Shaping a nanobody against DNA polymerase III subunit gamma/tau

The target is DNA polymerase III subunit gamma/tau from Roseobacter, possibly a single domain of it: MKFSTQEVMAVPIQQAFDLLTEFSELEQAARRRGAQIQRLDALDGPAVGMQWMAVFVHRNRGRRVEVLLTELIAPHVIGVDFTSQGIKGQSRVELLALSPQRTRVMVSLEMRPGTLAARLLLQSLKIAKARLTERYKARVAQYLKELELKAEWQRPGED

The starting nanobody, numbered sequentially along its chain, is: QVQLVESGGGLVQAGGSLRLSCAASGFTEDIITLAWYRQAPGKEREWVAAIYVGFKVERYADSVKGRFTISRDNAKNTVYLQMNSLKPEDTAVYYCNVKAFPGLLSLSDYWGQGTQVTVSA

Structure prediction before any mutation:
């Protein structure tokens, strides 16, 4: 099962990359939305091999997602692997400078079953794929807009 | 009762090899990561290698990549660190670390007592 979308951010490519790799801020955003999130590694700063465990409650059950940072190629590529309940997947963010102040952000997500139970779950999600695709595109677009607004507040002072 | 027992440390000349072992017992929780850390005198503890159980992959610090190999014997609940081409800068106390998931709360973090590795020039 694959999802993809793209958006344009009105920021330079390096600033877009820096915003998308502020992992401490991403962790805090997830916590504000009710997730328990913890680092599983001891690496300093953004680096390949960073790993998280996120737990969120759905229908009174904790769902565990593990995330591994697999690619970090500034300012163009961010890649992660994830696993949850027998589902294996990867997500990739690719950045392309359209101009000095505009960046195309391409985001993809692929999920594959690693167990029979995960195969059945993914088959059931295919029924709603159109709805899930629209939600995916909307969430990515909303998140990138929030980062654009953050970038406006972070512009260096002229003082 | 959770126990981590390290062994295999010792004194070795530069260019030599050692194999560290960590016997893990008493775990009823899901094990998430199995790792080795080291701490040289006067330095902070640093990560060396890990097995990410959910991803079934091994990762290494750049300083040891290509020389060290982490592995696991699931039947014995034992983690190994094969250290080849040892250098004096590898001299440290080596610690076994296990992160386990007890449920809906935070991870439990378990440490061994450490085993000394000394590499002479």
């Amino acid at each position: 099962m694959k999802f993809s979308t793209q958006e344009v951010m009105a920021v330079p490519i390096q600033q877009a990359f820096d915003l998308l790799t502020e992992f401490s801020e991403l962790e805090q955003a997830a916590r504000r939305r009710g997730a328990q999130i913890q680092r599983l590694d001891a690496l300093d700063g953004p680096a390949v091999g960073m790993q998280w465990m996120a737990v969120f409650v759905h229908r009174n059950r904790g769902r565990r997602v593990e995330v591994l940072l697999t690619e970090l190629i500034a300012p163009h590529v961010i890649g992660v692997d994830f696993t949850s309940q027998g589902i294996k997947g990867q997500s990739r963010v690719e950045l392309l400078a359209l101009s000095p102040q505009r960046t195309r952000v391409m985001v993809s997500l692929e999920m594959r079953p690693g167990t029979l139970a995960a195969r059945l779950l993914l088959q059931s999600l295919k029924i709603a794929k159109a709805r899930l695709t629209e939600r995916y595109k909307a969430r990515v677009a909303q998140y990138l807009k929030e980062l654009e607004l953050k970038a406006e507040w972070q512009r260096p002072g002229e003082d | 009762q959770v126990q981590l027992v390290e062994s295999g440390g010792g004194l070795v000349q530069a260019g030599g090899s050692l194999r560290l072992s960590c016997a893990a017992s008493g775990f009823t929780e899901d094990i998430i990561t199995l790792a080795w850390y080291r701490q040289a005198p006067g330095k902070e503890r640093e990560w060396v290698a890990a097995i990410y159980v959910g991803f079934k992959v091994e990762r290494y610090a750049d300083s040891v990549k290509g020389r060290f190999t982490i592995s696991r014997d699931n039947a014995k609940n034992t983690v190994y660190l094969q250290m080849n081409s040892l250098k004096p800068e590898d001299t440290a106390v080596y610690y076994c670390n296990v992160k386990a998931f007890p449920g809906l709360l935070s991870l439990s973090d378990y440490w061994g007592q450490g085993t000394q590795v000394t590499v002479s020039a």

Every structure and outcome here is a model's prediction, untested by experiment.

Step 1. The starting binder has no reliable pose, so we have no contacts to go on. Tell me whether G54K and F55L in CDR2, with L105Y in CDR3, leave it binding better or worse. Prediction: far better, and this becomes the working design. L55 nestles against target E66, L68, D81, F82 and T83, and its backbone hydrogen-bonds to K88. Y105 rests on target Q36 and V55, with a backbone hydrogen bond to Q38, while K54 only grazes E66 and T83. Anchoring two loops plausibly settles the pose, though no single substitution can claim the credit.

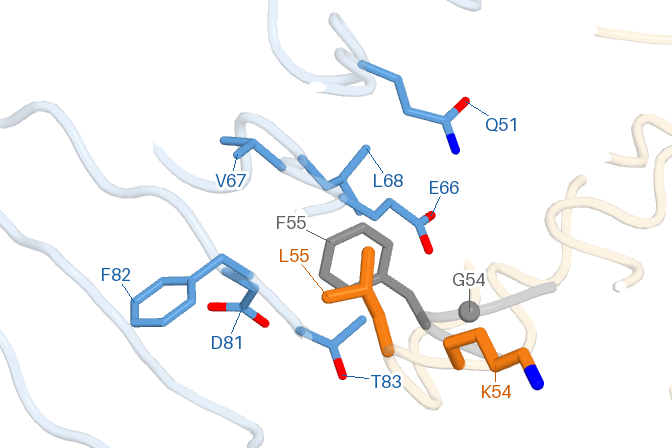
F55L and G54K near target E66, L68 and F82, with old side chains gray, new ones orange and target residues blue. Only one of the repeated predictions is pictured each time, with dashes for its possible hydrogen bonds; the discussion ignores those that don't recur across predictions.

Step 2. Binder T33, in CDR1, hydrogen-bonds to target Q51, and V57, in CDR2, leans on target L68. Would T33N with V57T help or hurt? Prediction: help, and we keep both. N33 still bonds to Q51, while T57 eases away from L68. The amide may suit glutamine better, but the contacts do not really explain the gain.

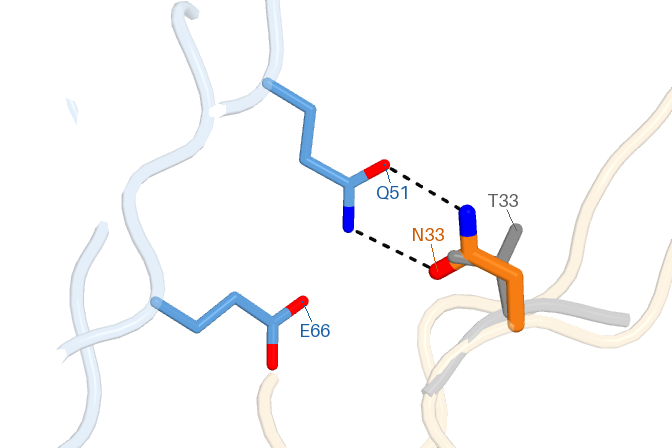
T33N beside target Q51 and E66.

Step 3. In CDR3, F101 lies against target Q38, L40, M53 and R64, and L107 against L40. Does the F101Y, L107Y variant hold on as well as before? Prediction: no, far less well. Both tyrosines find hydrogen bonds, Y101 to target E66 and Y107 to the R39 backbone. But Y101 leaves Q38 and L40, the salt bridge from binder D30 to target R64 breaks, and binder I32 loses target M53. The new bonds apparently cannot repay that disruption.

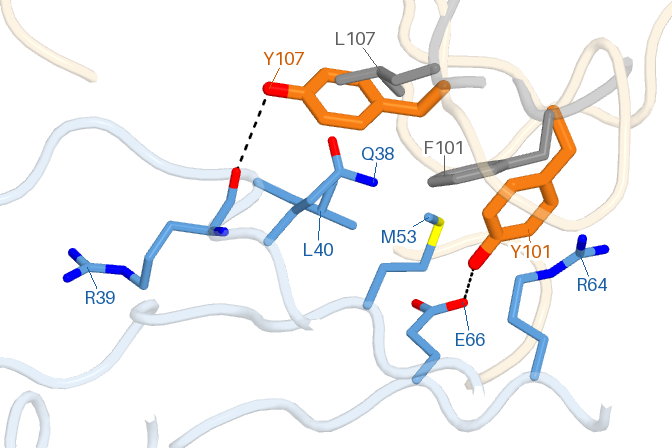
F101Y and L107Y near target Q38, L40, M53, R64 and E66.

Step 4. Binder T57 brushes target L68, while R59, also in CDR2, lies on target V48 and G49 and bonds to the V48 backbone. Do T57S and R59L render the binder less effective? Prediction: no, about equally effective, so the working design stands. S57 remains peripheral, and L59 packs against V48 and L68. Nonpolar contact may compensate for the lost hydrogen bond.

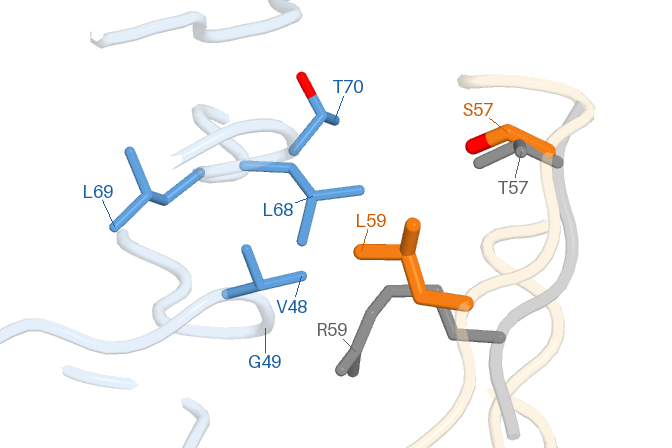
R59L and T57S near target V48, G49 and L68.

Step 5. Binder K56, in CDR2, grazes target K88, the G103 backbone in CDR3 bonds to target R64, and L107 touches target L40. Do K56D, G103D and L107Y leave binding better or worse? Prediction: worse. D56 gains a salt bridge to K88, and the other two positions keep their partners, but binder F101 slips off L40 and R59 off G49. A shift in CDR3 may outweigh the favorable charge pair.

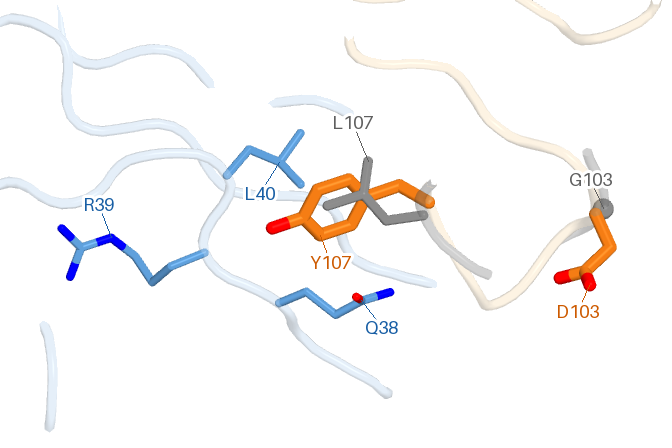
L107Y and G103D, with target Q38, R39 and L40.

Step 6. Recall that F101 and L107 share target L40, and that G103 bonds to target R64. Would F101Y, G103D and L107Y together help or hurt? Prediction: hurt. Y101 again trades Q38 and L40 for E66, and the D30 salt bridge and I32 contact again vanish. The loss is milder than in step 3, so G103D seems to cushion it, perhaps through a new backbone bond from binder L104 to R64.

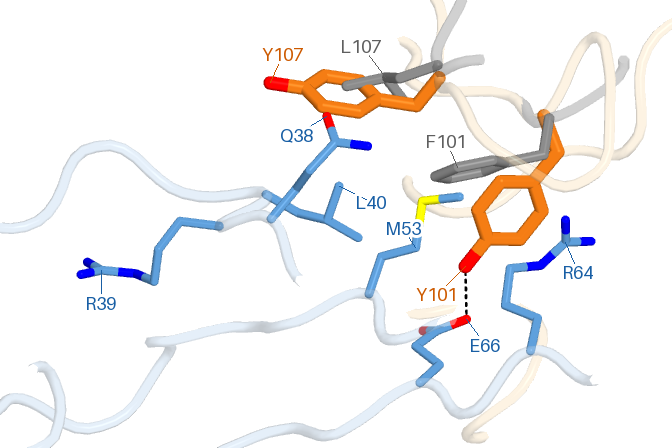
F101Y and L107Y near target L40, M53, R64 and E66.

Step 7. Binder Y52, in CDR2, covers target Q51 and L68, and Y105 covers target Q36 and V55. Does the Y52R, Y105H variant hold on as well? Prediction: no, far less well. No dependable pose emerges. A flexible, charged arginine and a smaller, more polar ring probably replace two broad packing surfaces poorly.

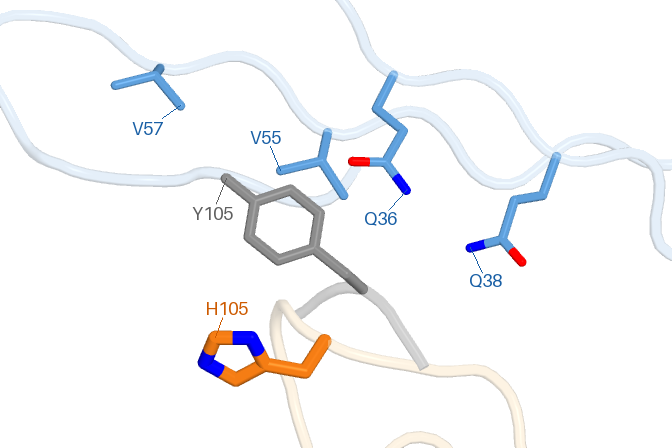
Y105H overlaid on the earlier pose, near target Q36, Q38 and V55.

Step 8. Take Y52 again, along with F101 and its patch around target L40 and M53. Do Y52I and F101S render the binder less effective? Prediction: yes, much less. The model cannot place it with confidence. Two aromatic rings go at once, and serine in particular seems too small and polar to cover that patch.

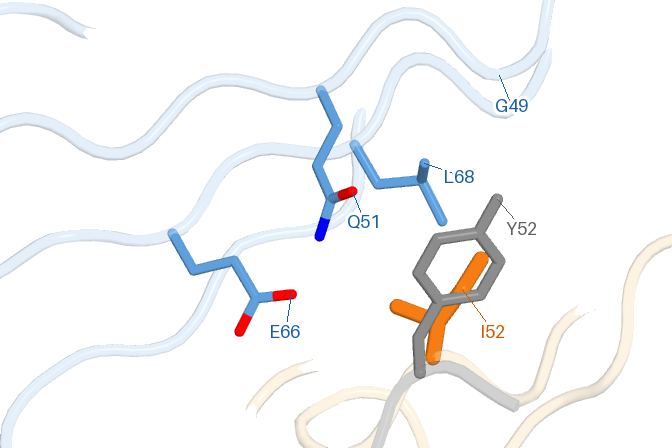
Y52I overlaid on the earlier pose, near target Q51 and L68.

Step 9. Binder K56 still skims target K88, and P102, in CDR3, has no lasting target contact. Tell me whether K56D with P102K leaves binding better or worse. Prediction: better, and both join the working design. D56 forms a salt bridge with K88, while K102 finds no steady partner. Turning like charges into opposite ones is the likely reason, though removing proline could also matter. This suggests that the trouble in step 5 lay in CDR3.

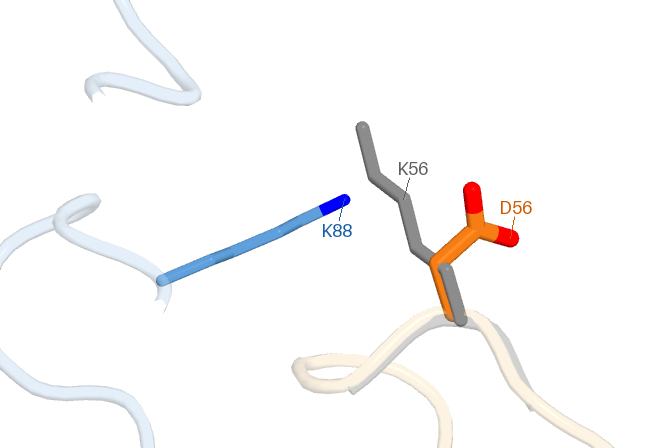
K56D beside target K88.

Step 10. Binder N33 bonds to target Q51, G103 to R64, and L107 rests on L40. Would N33G, G103Q and L107V help or hurt? Prediction: hurt badly. The pose becomes uncertain. Glycine cannot make the side-chain bond and valine has less reach than leucine, but we cannot apportion the blame.

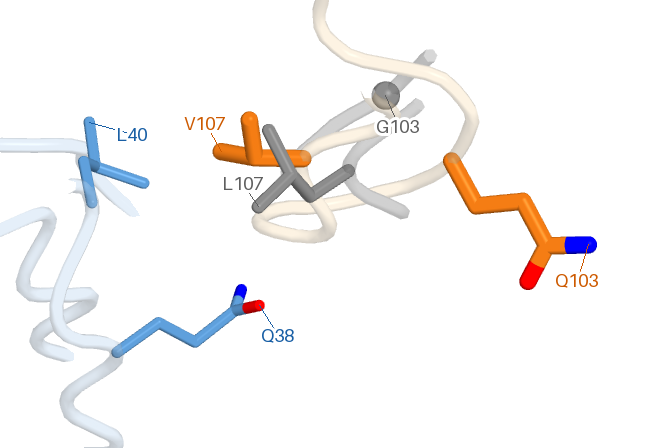
L107V and G103Q overlaid on the earlier pose, with target Q38 and L40.

Step 11. Binder I32, in CDR1, touches target M53, N33 pairs with target Q51, and L55 occupies the patch around target L68 and F82. Does the I32Y, N33F, L55N variant hold on as well? Prediction: no, far less well. There is no trustworthy pose to inspect. Two rings may crowd CDR1, while asparagine takes away leucine's nonpolar surface.

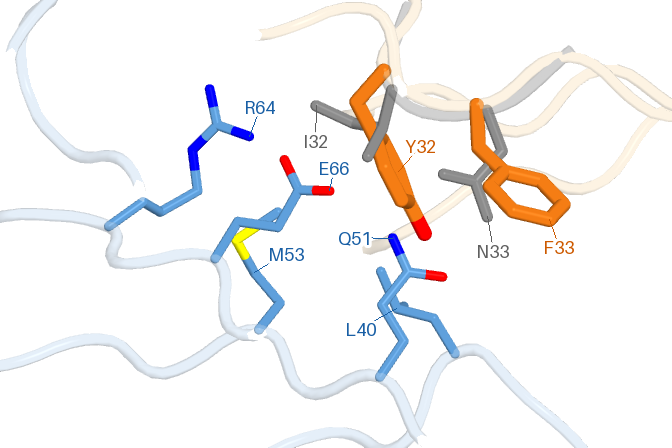
I32Y and N33F overlaid on the earlier pose, near target Q51 and M53.

Step 12. Binder I32 and F101 both contact target M53, and L55 sits by target L68. Do I32L, L55I and F101E render the binder less effective? Prediction: yes, much less. Again the model settles on no pose. Putting a charge against L40 and M53 is the obvious suspect, although even swapping leucine and isoleucine changes shape.

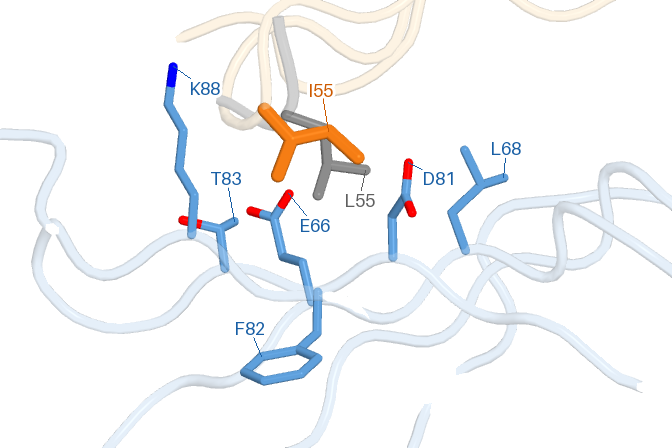
L55I near target E66, L68 and F82.

Step 13. Binder R59 holds target V48 and G49, Y105 lies on Q36 and V55, and L107 on L40. Do R59K, Y105W and L107E leave binding better or worse? Prediction: far worse. K59 touches target V48 and T70 without the hydrogen bond, W105 extends to target V57, and E107 stays on L40. Meanwhile binder F101 loses Q38 and L40, and I32 loses M53. A larger ring and a charge beside leucine may be pushing their neighbors out of place.

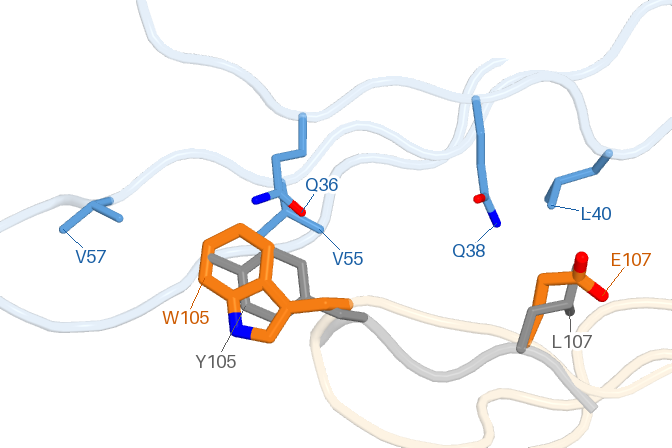
Y105W and L107E near target Q36, L40, V55 and V57.

Step 14. Return to L55, against target L68 and F82, and G103, bonded to target R64. Would L55Y with G103T help or hurt? Prediction: hurt a great deal. No convincing pose remains. Tyrosine may be too bulky for the site, or branched threonine may restrict a loop shape that glycine allows.

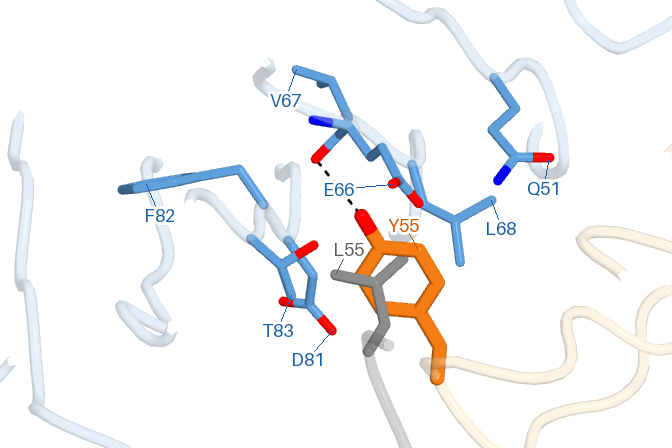
L55Y near target E66, L68 and F82.

Step 15. N33T and L55F restore two starting residues, opposite target Q51 and the L68 patch respectively. Does this variant hold on as well as the working design? Prediction: no, far less well. T33 hardly reaches Q51. F55 keeps leucine's partners and adds target V67, yet binder I32 loses M53 and L104 loses R64. Touching more residues locally need not mean a better overall fit.

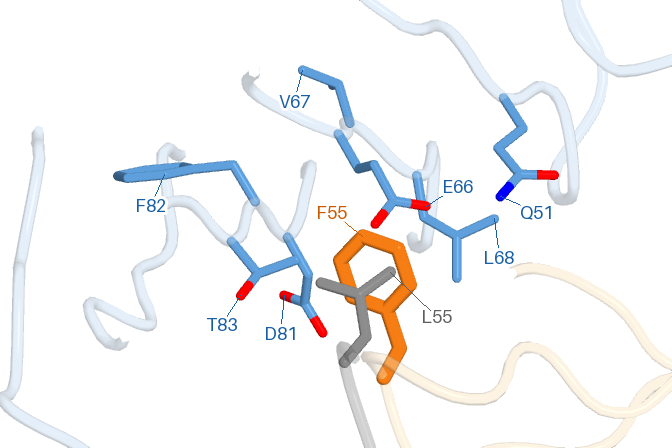
L55F near target E66, V67, L68 and F82.

Step 16. Binder D30, in CDR1, pairs with target R64, K54 grazes target E66, T83 and K88, and L55 fills its usual patch. Do D30E, K54S and L55F render the binder less effective? Prediction: yes, much less. E30 keeps the salt bridge, S54 bonds to E66, and binder framework residues Y37 and W47 reach target A42 and L43. But I32 again loses M53, F101 loses Q38, and R59 loses its backbone bond. Phenylalanine at 55, shared with step 15, may tilt the binder.

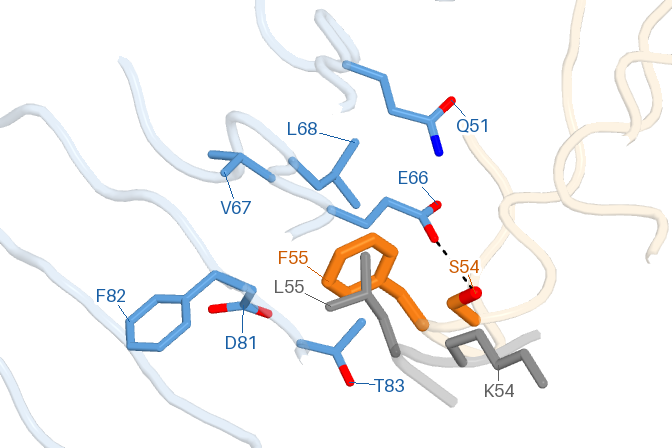
L55F and K54S near target E66, L68 and T83.

Step 17. Target R64 meets both binder D30 and L104, a CDR3 residue that also covers target V55 and G62. Tell me whether D30Y with L104V leaves binding better or worse. Prediction: far worse. Y30 lies against R64 without a salt bridge, and the shorter V104 retains only V55. Loosening the hold on R64 from two sides probably explains the drop.

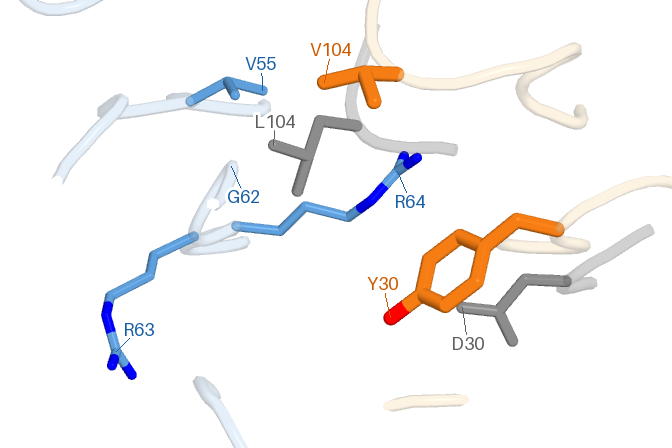
L104V and D30Y near target V55, G62 and R64.

Step 18. Binder D30 and G103 engage target R64 through side chain and backbone respectively. Would D30E with G103Y help or hurt? Prediction: hurt severely. E30 preserves the salt bridge, but Y103 makes no stable contact, binder L104 leaves R64, and F101 leaves Q38 and L40. Tyrosine likely distorts CDR3, though D30E may contribute.

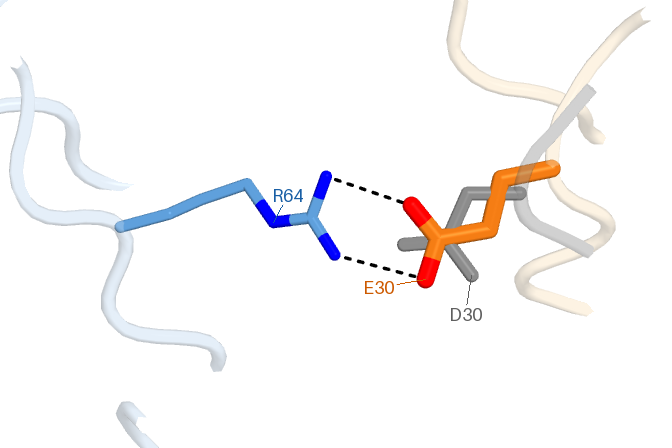
D30E beside target R64.

The best design is the one from step 9, carrying T33N, G54K, F55L, K56D, V57T, P102K and L105Y. It has a confidently modelled interface and is predicted to bind far better than the start.

Its sequence is: QVQLVESGGGLVQAGGSLRLSCAASGFTEDIINLAWYRQAPGKEREWVAAIYVKLDTERYADSVKGRFTISRDNAKNTVYLQMNSLKPEDTAVYYCNVKAFKGLYSLSDYWGQGTQVTVSA

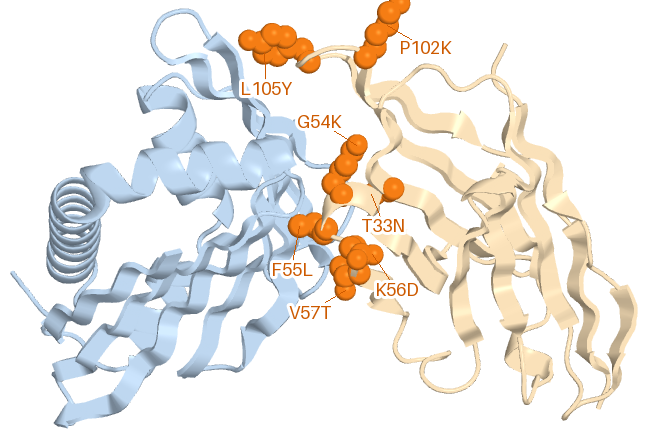
The final complex, target pale blue and binder pale orange, with side chains changed from the start as orange spheres.

So what does this target want? The predictions favor well-fitted nonpolar side chains across its strands: binder L55 by target L68 and F82, I32 on M53, L104 on V55 and L107 on L40. They favor aromatic rings at Y52, over target Q51 and L68, at F101, over L40 and M53, and at Y105, over Q36 and V55. Around these, they favor aspartates at 30 and 56 facing target R64 and K88, asparagine at 33 for Q51, and a position 103 whose backbone can still reach R64. Positions 57 and 59 look more forgiving.

The predictions discourage larger rings at 55, a hydroxyl or charge at 101, bulk at 103, and any new contact bought by dislodging I32 or F101. Because every step combines substitutions, these preferences for individual positions remain inferences.